The target was a DNA alkylation repair enzyme from Listeriaceae.

Target sequence: MKDIQALFRANRSLEEAGPMEAYMKNQFTFLGIKAGKRKKLLAEFIKENGAPTDLLDYVIVLFKEEEREFQHVAIDLLSRYGKEQPREAIQVYEKLIVTKSWWDTVDGLAGTIISNHFKLYPDLIPTYNEAWINGENIWLARTAILFQLKYKEQTDTELLFSNCEKWLGSKEFFIQKAIGWALRQYAKVDSDAVHVFVNTHPLAPLSRREALKHIGDT

Starting nanobody, numbered sequentially along the chain: EVQLVESGGGLVQPGGSLRLSCAASRFIFLLSDMYWVRQAPGKGLEWVSEISWLDGIAKYPDSVKGRFTISRDNAKNTLYLQMNSLRPEDTAVYYCAADPGNPAAASGGGRLYRGQGTLVTVSS

Modelled complex:
């Protein structure tokens, strides 16, 4: 099998595709390849063919494909090989975040790809965070809120809280949920700071409930 | 550092055809929406055509629809404009333009890149 699109299409399952499409609110066509099998097929492809030589071009082509598994494969490849990419790869990642956007791709890009890239090139954060949090695209704003999810004690708390503050007025479910999620994760590091933030700012009920889920209300 | 180099302009009679090319480098062509714009003598810039990086859908204003065809060859990083049934009012400098569409591009203001242009003259 000389390209991954052919390998994956040969493994389609109409039986599995329907439920997967319904789970994503019928926004995307699926081949019917669940995550476990997807990762196995990708590993077999890499074993037979090696890593893609032009990774960024390769993942861009995968994002153009109709079937959703190819966007998931693109994210899998970036997770595996993204730390070898130059600082300018952020331009590709930013574009992918706003391409065929839904929580399944955006959260993988935010929580792993962007997160790792900003660790490698922290001087990019001011420019990109400012543009994302002050822009109009909710998926870029969600990424700015979520990219520190795995940073633990290395979290820039002022940046995290400032990003959440900027979007507290949003009625978007995915923004309210992102704020709650990011604060819940940070509460594992500094629960007092999260309590103070939640009690001094007008969080949406969803954001407040999620932020306090494991540390309780006042 | 974006580089766009147009070619294929020249003198052509009314009713004739020309094919413009634009060689692109030093940016991510595969992620960029591409455009042709033109400027007639003493006039402002006019949008002539665009083609999406994502789905390849082309769009045209009524003034050129049916006569002009935009296309792209992603393997060669090249944009084309096939111009048929040319009219004297099509006389202009034609510019290739690119919009990478990145919200946080290092230059916060200038998101559209243009080349030097190629002159098309439609005249008897």
């Amino acid at each position: 099998m000389k390209d991954i699109q052919a390998l994956f299409r040969a493994n389609r399952s109409l039986e599995e595709a329907g439920p997967m499409e319904a789970y994503m609110k019928n926004q995307f066509t699926f081949l019917g390849i669940k995550a476990g099998k997807r990762k196995k097929l990708l590993a077999e492809f890499i074993k037979e063919n090696g890593a893609p030589t032009d990774l960024l071009d390769y993942v861009i082509v995968l994002f153009k494909e109709e079937e959703r598994e190819f966007q998931h494969v693109a994210i899998d490849l970036l997770s595996r090989y993204g730390k070898e990419q130059p600082r300018e790869a952020i331009q590709v990642y930013e574009k992918l975040i706003v391409t065929k956007s839904w929580w399944d791709t955006v959260d993988g890009l935010a929580g792993t790809i962007i997160s790792n890239h900003f660790k490698l090139y922290p001087d990019l954060i001011p420019t990109y965070n400012e543009a994302w949090i002050n822009g109009e695209n909710i998926w870029l704003a969600r990424t700015a809120i979520l990219f520190q999810l795995k940073y633990k004690e290395q979290t820039d708390t002022e940046l995290l809280f400032s990003n959440c503050e900027k979007w507290l007025g949003s009625k978007e479910f995915f923004i309210q949920k992102a704020i709650g999620w990011a604060l819940r994760q940070y509460a594992k590091v500094d629960s007092d700071a999260v309590h103070v933030f939640v009690n001094t700012h007008p969080l949406a009920p969803l954001s407040r409930r999620e932020a306090l889920k494991h540390i309780g209300d006042t | 550092e974006v580089q766009l180099v147009e070619s294929g302009g020249g003198l052509v009679q009314p009713g004739g055809s020309l094919r413009l090319s634009c060689a692109a480098s030093r940016f991510i062509f595969l992620l960029s929406d591409m455009y042709w714009v033109r400027q007639a003598p003493g006039k402002g810039l006019e949008w002539v055509s665009e083609i999406s990086w994502l789905d390849g859908i082309a769009k045209y204003p009524d003034s050129v629809k049916g006569r002009f065809t935009i296309s792209r060859d992603n393997a060669k990083n090249t944009l084309y404009l096939q111009m048929n049934s040319l009219r004297p009012e099509d006389t202009a400098v034609y510019y290739c333009a690119a919009d990478p569409g990145n919200p946080a591009a290092a230059s916060g203001g200038g998101r559209l890149y243009r080349g030097q242009g190629t002159l098309v003259t439609v005249s008897s």

All structures and binding effects were predicted from computer models of the interface, not measured.

## Round 1: Pro103

The edit put leucine in place of Pro103, a residue in the binder's CDR3 loop that lay against the target's Glu94 and Leu140. Predicted binding was essentially unchanged, and the starting design remained the parent sequence. Leucine gave up that packing but made a backbone hydrogen bond to Glu94, perhaps an even exchange.

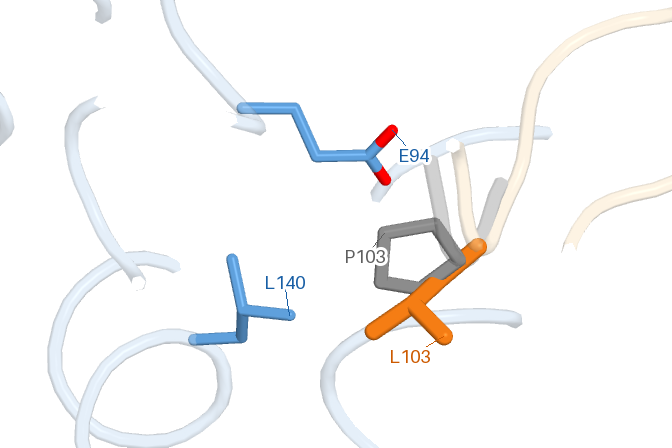
Leucine (orange) in place of Pro103 (gray), with target Glu94 and Leu140 (blue). These views use one predicted model apiece and draw its polar contacts as dashes; only those that persist from model to model count as bonds in the text.

## Round 2: Asn102 and Ala106

The binder received tyrosine in place of Asn102 and valine in place of Ala106. Asn102 had hydrogen-bonded to target Glu94 and the backbone of Gln91, while Ala106 had no lasting contact. The predicted effect was neutral, and neither edit was kept. Tyrosine rested against Gln91 without those bonds, and valine stayed free. New packing between binder Ala105 and target Tyr128 may have offset the loss.

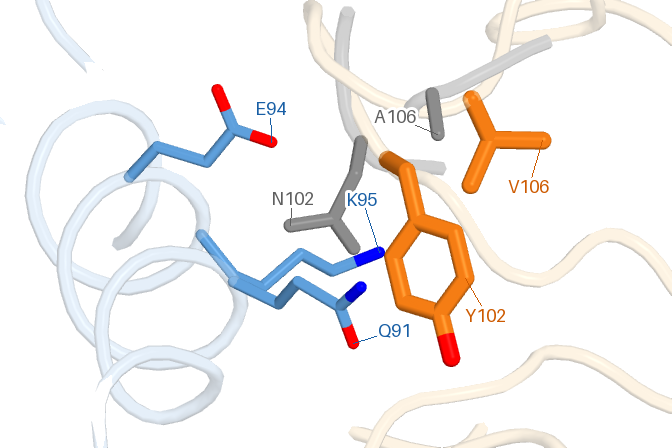
Tyrosine in place of Asn102 and valine in place of Ala106, with target Gln91, Glu94 and Lys95.

## Round 3: Leu31

In CDR1, isoleucine went in place of Leu31, which had touched target Ile60, Val92 and Lys95 and made a backbone hydrogen bond to Lys95. Predicted binding was stronger, and the variant became the parent sequence. Isoleucine kept all but the Val92 contact, and binder Ile28 now reached target Gln91. Branching closer to the backbone may have seated the loop better against the target's helices.

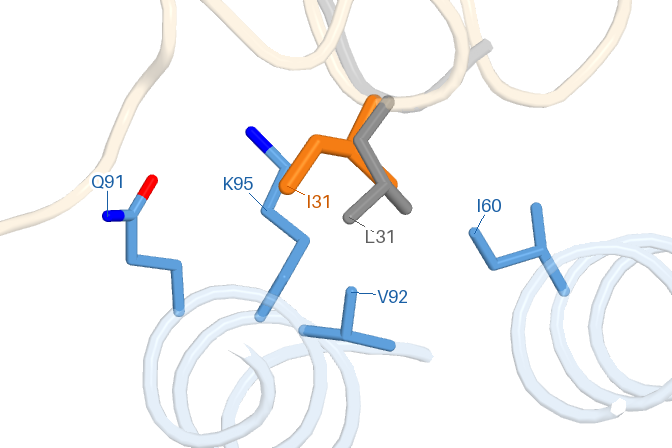
Isoleucine in place of Leu31, with target Ile60, Gln91, Val92 and Lys95.

## Round 4: Trp53, Leu54 and Ala104

This round combined serine in place of Trp53, histidine in place of Leu54 and arginine in place of Ala104. The first two, in CDR2, had covered target Lys64 and Thr99, with Trp53 also touching Lys95 and forming a backbone hydrogen bond to Lys64. Ala104 had met target Tyr128 and made a backbone hydrogen bond to Glu94.

The edits were predicted to destabilize the complex greatly and were dropped. No reliable binding pose emerged. Lost nonpolar surface in CDR2 or crowding by arginine could have been responsible, but the effects could not be separated.

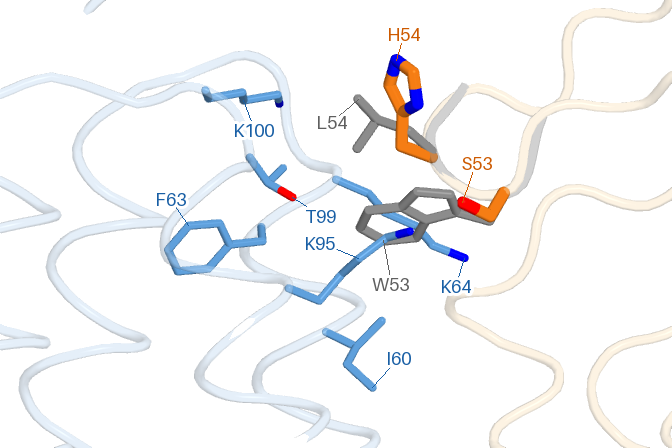
Serine in place of Trp53 and histidine in place of Leu54, overlaid on the parent's pose, with target Ile60, Phe63, Lys64, Lys95, Thr99 and Lys100.

## Round 5: Leu30 and Leu112

Glutamine in place of Leu30 came with isoleucine in place of Leu112. Leu30 had leaned on target Asp57 and Ile60; Leu112 had no regular partner on the target. The predicted effect was positive, and both edits were carried forward. Gln30 hydrogen-bonded to Asp57, Ile112 stayed out of contact, and binder Trp53 lost its backbone bond to Lys64. An amide suits a carboxylate neighbor better than a hydrocarbon does, a plausible explanation, although neither edit was tested alone.

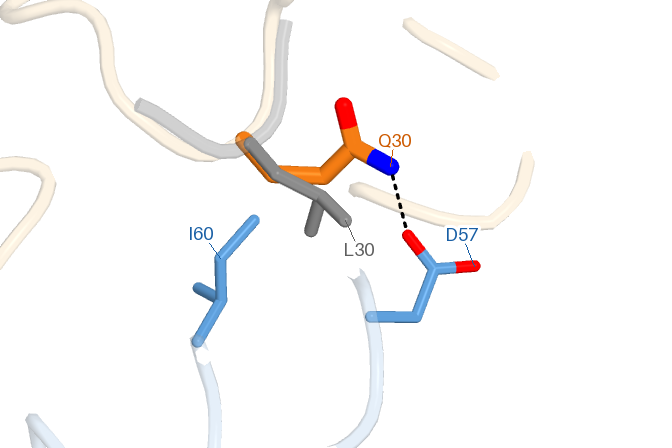
Glutamine in place of Leu30, with target Asp57 and Ile60.

## Round 6: Ala104

Tryptophan was tried in place of Ala104, which had sat against target Tyr128 with a backbone hydrogen bond to Glu94. Predicted binding was far weaker, so alanine stayed. The binder could not be placed with confidence, possibly because the indole ring needed more room than this pose offered.

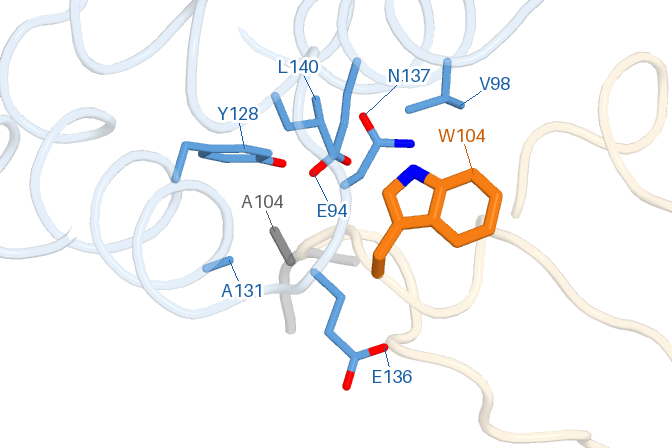
Tryptophan in place of Ala104, overlaid on the parent's pose, with target Glu94, Val98, Tyr128, Ala131, Glu136, Asn137 and Leu140.

## Round 7: Gln30

The edit put tryptophan in place of Gln30, the hydrogen-bond partner of target Asp57. Its predicted effect was strongly negative, and it was discarded. The pose became uncertain. Since both leucine and glutamine had been accommodated, the large, rigid ring was a likelier cause than the missing amide alone.

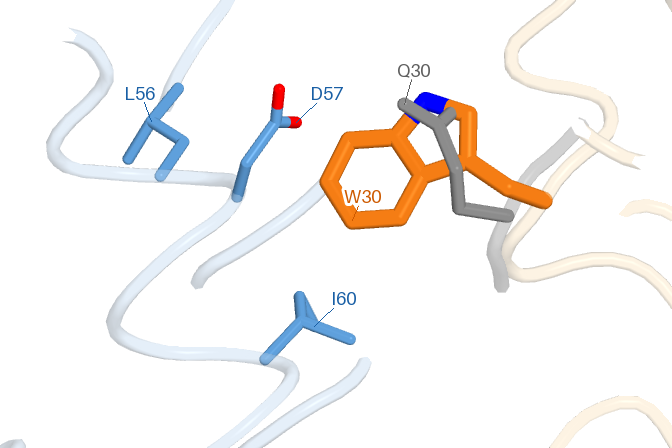
Tryptophan in place of Gln30, with target Leu56, Asp57 and Ile60.

## Round 8: Ile31

Valine went in place of Ile31, which in the current parent touched target Ile60, Val92 and Lys95 and made a backbone hydrogen bond to Lys95. This was predicted to destabilize the complex severely, and isoleucine was retained. Valine lost only the Val92 contact. Being a carbon smaller than leucine or isoleucine, it may have underfilled the site, but the contacts did not explain so large an effect: the same loss had accompanied a gain in round 3.

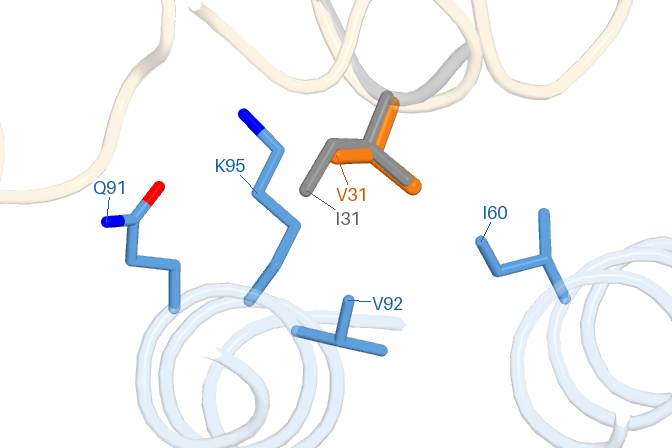
Valine in place of Ile31, with target Ile60, Gln91, Val92 and Lys95.

## Round 9: Asn102, Pro103 and Ser107

CDR3 received threonine in place of Asn102, leucine in place of Pro103 and arginine in place of Ser107. Asn102 had hydrogen-bonded to target Gln91 and Glu94, Pro103 had touched Glu94 and Leu140, and Ser107 had made no persistent contact. Predicted binding was stronger, and all three entered the parent sequence.

The pose shifted. Thr102 bonded to Glu94 through both backbone and side chain and nestled against target Tyr128 and Ala131. Leu103 only grazed Gln91 and Tyr128, and Arg107 remained free. Binder Leu54 gained target Lys100, while binder Pro100 lost its backbone bond to Lys95 and Ala104 lost its contacts. Threonine's hydroxyl and methyl groups may have suited this partly acidic, partly nonpolar patch, though no single edit could be credited.

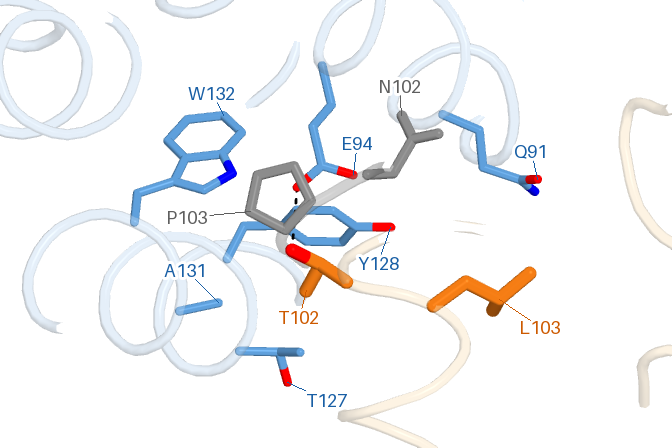
Threonine in place of Asn102 and leucine in place of Pro103, with the old binder overlaid on the new pose beside target Gln91, Glu94, Thr127, Tyr128, Ala131 and Trp132.

## Round 10: Ser32

Alanine was put in place of binder Ser32, which had no consistent target contact. The predicted effect was negative, and serine stayed. Alanine made no contact either, but the binder moved. Thr102 traded its bonds to target Glu94 and its Ala131 contact for packing against Gln91, while Leu103 gained a backbone bond to Glu94 and touched Thr127. The serine hydroxyl may have supported the loop arrangement indirectly.

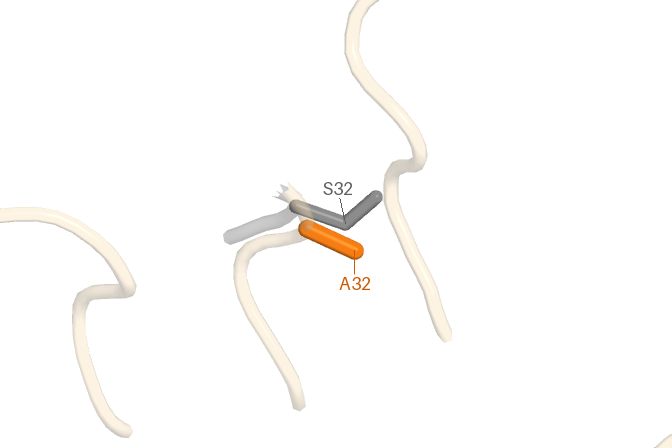
Alanine in place of Ser32, with no target residue close enough to draw.

## Round 11: Thr102

Phenylalanine went in place of Thr102, which had hydrogen-bonded to target Glu94 and touched Tyr128 and Ala131. Predicted binding was weaker, and the parent sequence stood. The ring lay against target Glu94 and Leu140 without hydrogen bonds, and binder Leu54 lost Lys100. The bonds probably mattered in this pose, although tyrosine had been tolerated in the earlier loop, alongside another edit.

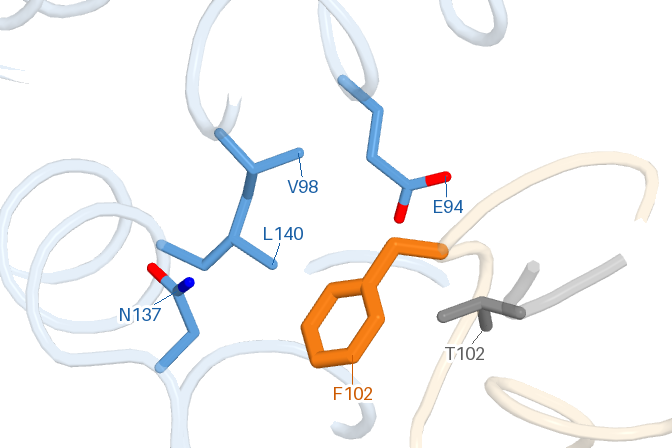
Phenylalanine in place of Thr102, with the old binder overlaid on the new pose beside target Glu94, Val98, Asn137 and Leu140.

## Round 12: Leu103

The edit was isoleucine in place of Leu103, which had only brushed target Gln91 and Tyr128. It was predicted to destabilize the complex and was not kept. Isoleucine reached target Leu140, but binder Thr102 lost its backbone bond to Glu94 and its Tyr128 contact, and Leu54 lost Lys100. The new packing seemed to come at the neighboring threonine's expense.

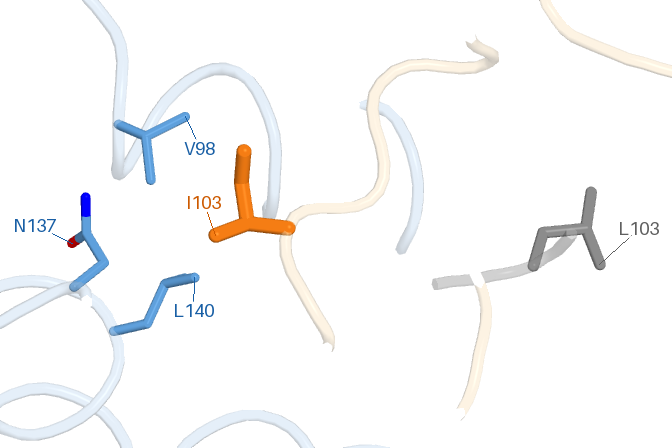
Isoleucine in place of Leu103, with the old binder overlaid on the new pose beside target Val98, Asn137 and Leu140.

## Round 13: Trp53

Glutamine was tried in place of Trp53, whose ring had spanned target Lys64, Lys95 and Thr99. Predicted binding was much weaker, and tryptophan remained. As when serine occupied this position, no dependable pose was found. A smaller polar side chain probably could not replace the broad indole face against the lysines' hydrocarbon stems.

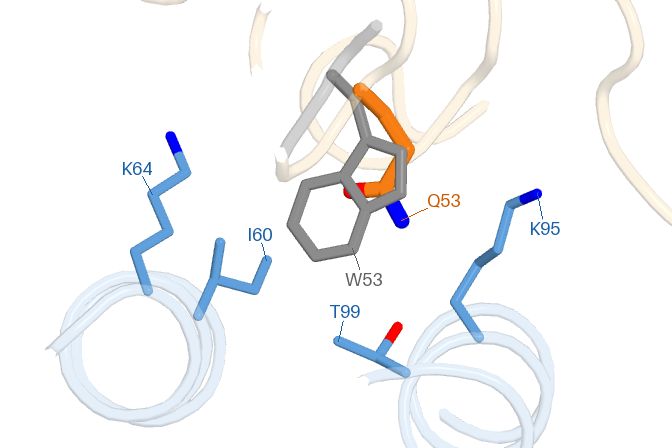
Glutamine in place of Trp53, with target Ile60, Lys64, Lys95 and Thr99.

## Round 14: Ile31 and Thr102

Serine in place of Ile31 was paired with glutamate in place of Thr102. Ile31 had contacted target Ile60, Val92 and Lys95, while Thr102 had engaged Glu94, Tyr128 and Ala131. The predicted effect was sharply negative, and both were dropped. The models gave no trustworthy pose. Serine may have left a nonpolar patch uncovered, and glutamate may have repelled Glu94; their shares were unknown.

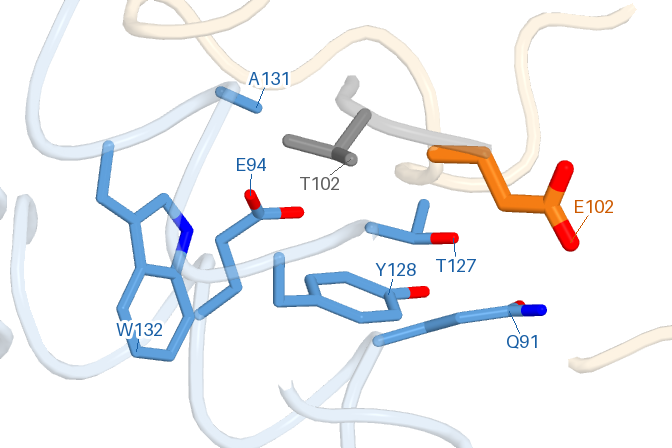
Glutamate in place of Thr102, with target Gln91, Glu94, Thr127, Tyr128, Ala131 and Trp132.

## Round 15: Pro100

Valine went in place of binder Pro100, by now without a stable target contact. The edit was predicted to stabilize the complex and was kept. Valine also stayed off the target, but binder Ile28 gained a backbone hydrogen bond to target Gln91, Ile31 reached the same residue, and Thr102 met target Thr127. Removing proline's backbone constraint may have let the loops settle more closely.

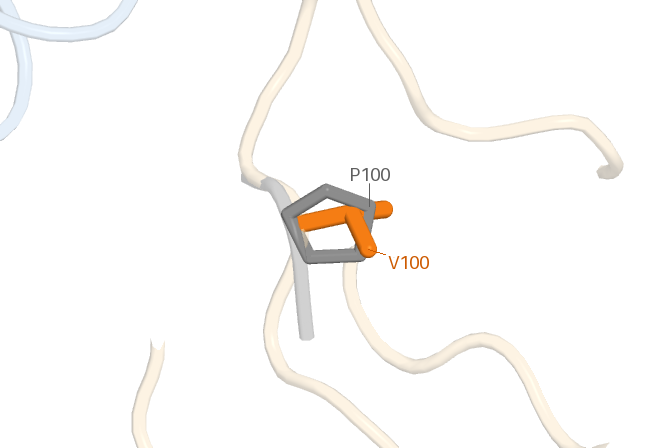
Valine in place of Pro100, with no target residue close enough to draw.

## The resulting design

The best design carried Gln30, Ile31, Val100, Thr102, Leu103, Arg107 and Ile112. Its interface was modelled with confidence, and its predicted binding was far stronger than that of the starting nanobody.

Final sequence: EVQLVESGGGLVQPGGSLRLSCAASRFIFQISDMYWVRQAPGKGLEWVSEISWLDGIAKYPDSVKGRFTISRDNAKNTLYLQMNSLRPEDTAVYYCAADVGTLAAARGGGRIYRGQGTLVTVSS

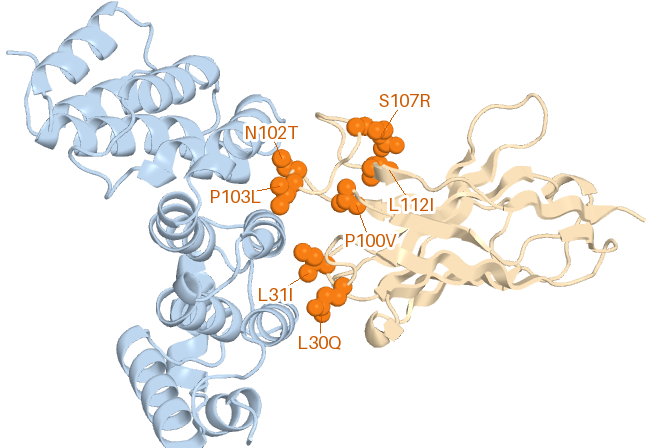
The final complex, with the target pale blue, the binder pale orange and side chains that differ from the start as orange spheres.

In CDR1, the predictions favored a moderately sized hydrogen-bond donor at position 30, facing target Asp57, and isoleucine at 31 against Ile60, Val92 and Lys95, with binder Ile28 engaging Gln91. In CDR2, they favored a broad aromatic ring at 53, beside Leu54, over target Lys64 and Thr99. In CDR3, they preferred a small hydroxyl-bearing residue at 102 for target Glu94, leucine over isoleucine at 103, and valine over proline at 100.

They argued against tryptophan at binder positions 30 or 104, smaller side chains at 31 or 53, and phenylalanine or possibly an acid at 102. They also favored keeping Ser32, even though it made no lasting contact with the target.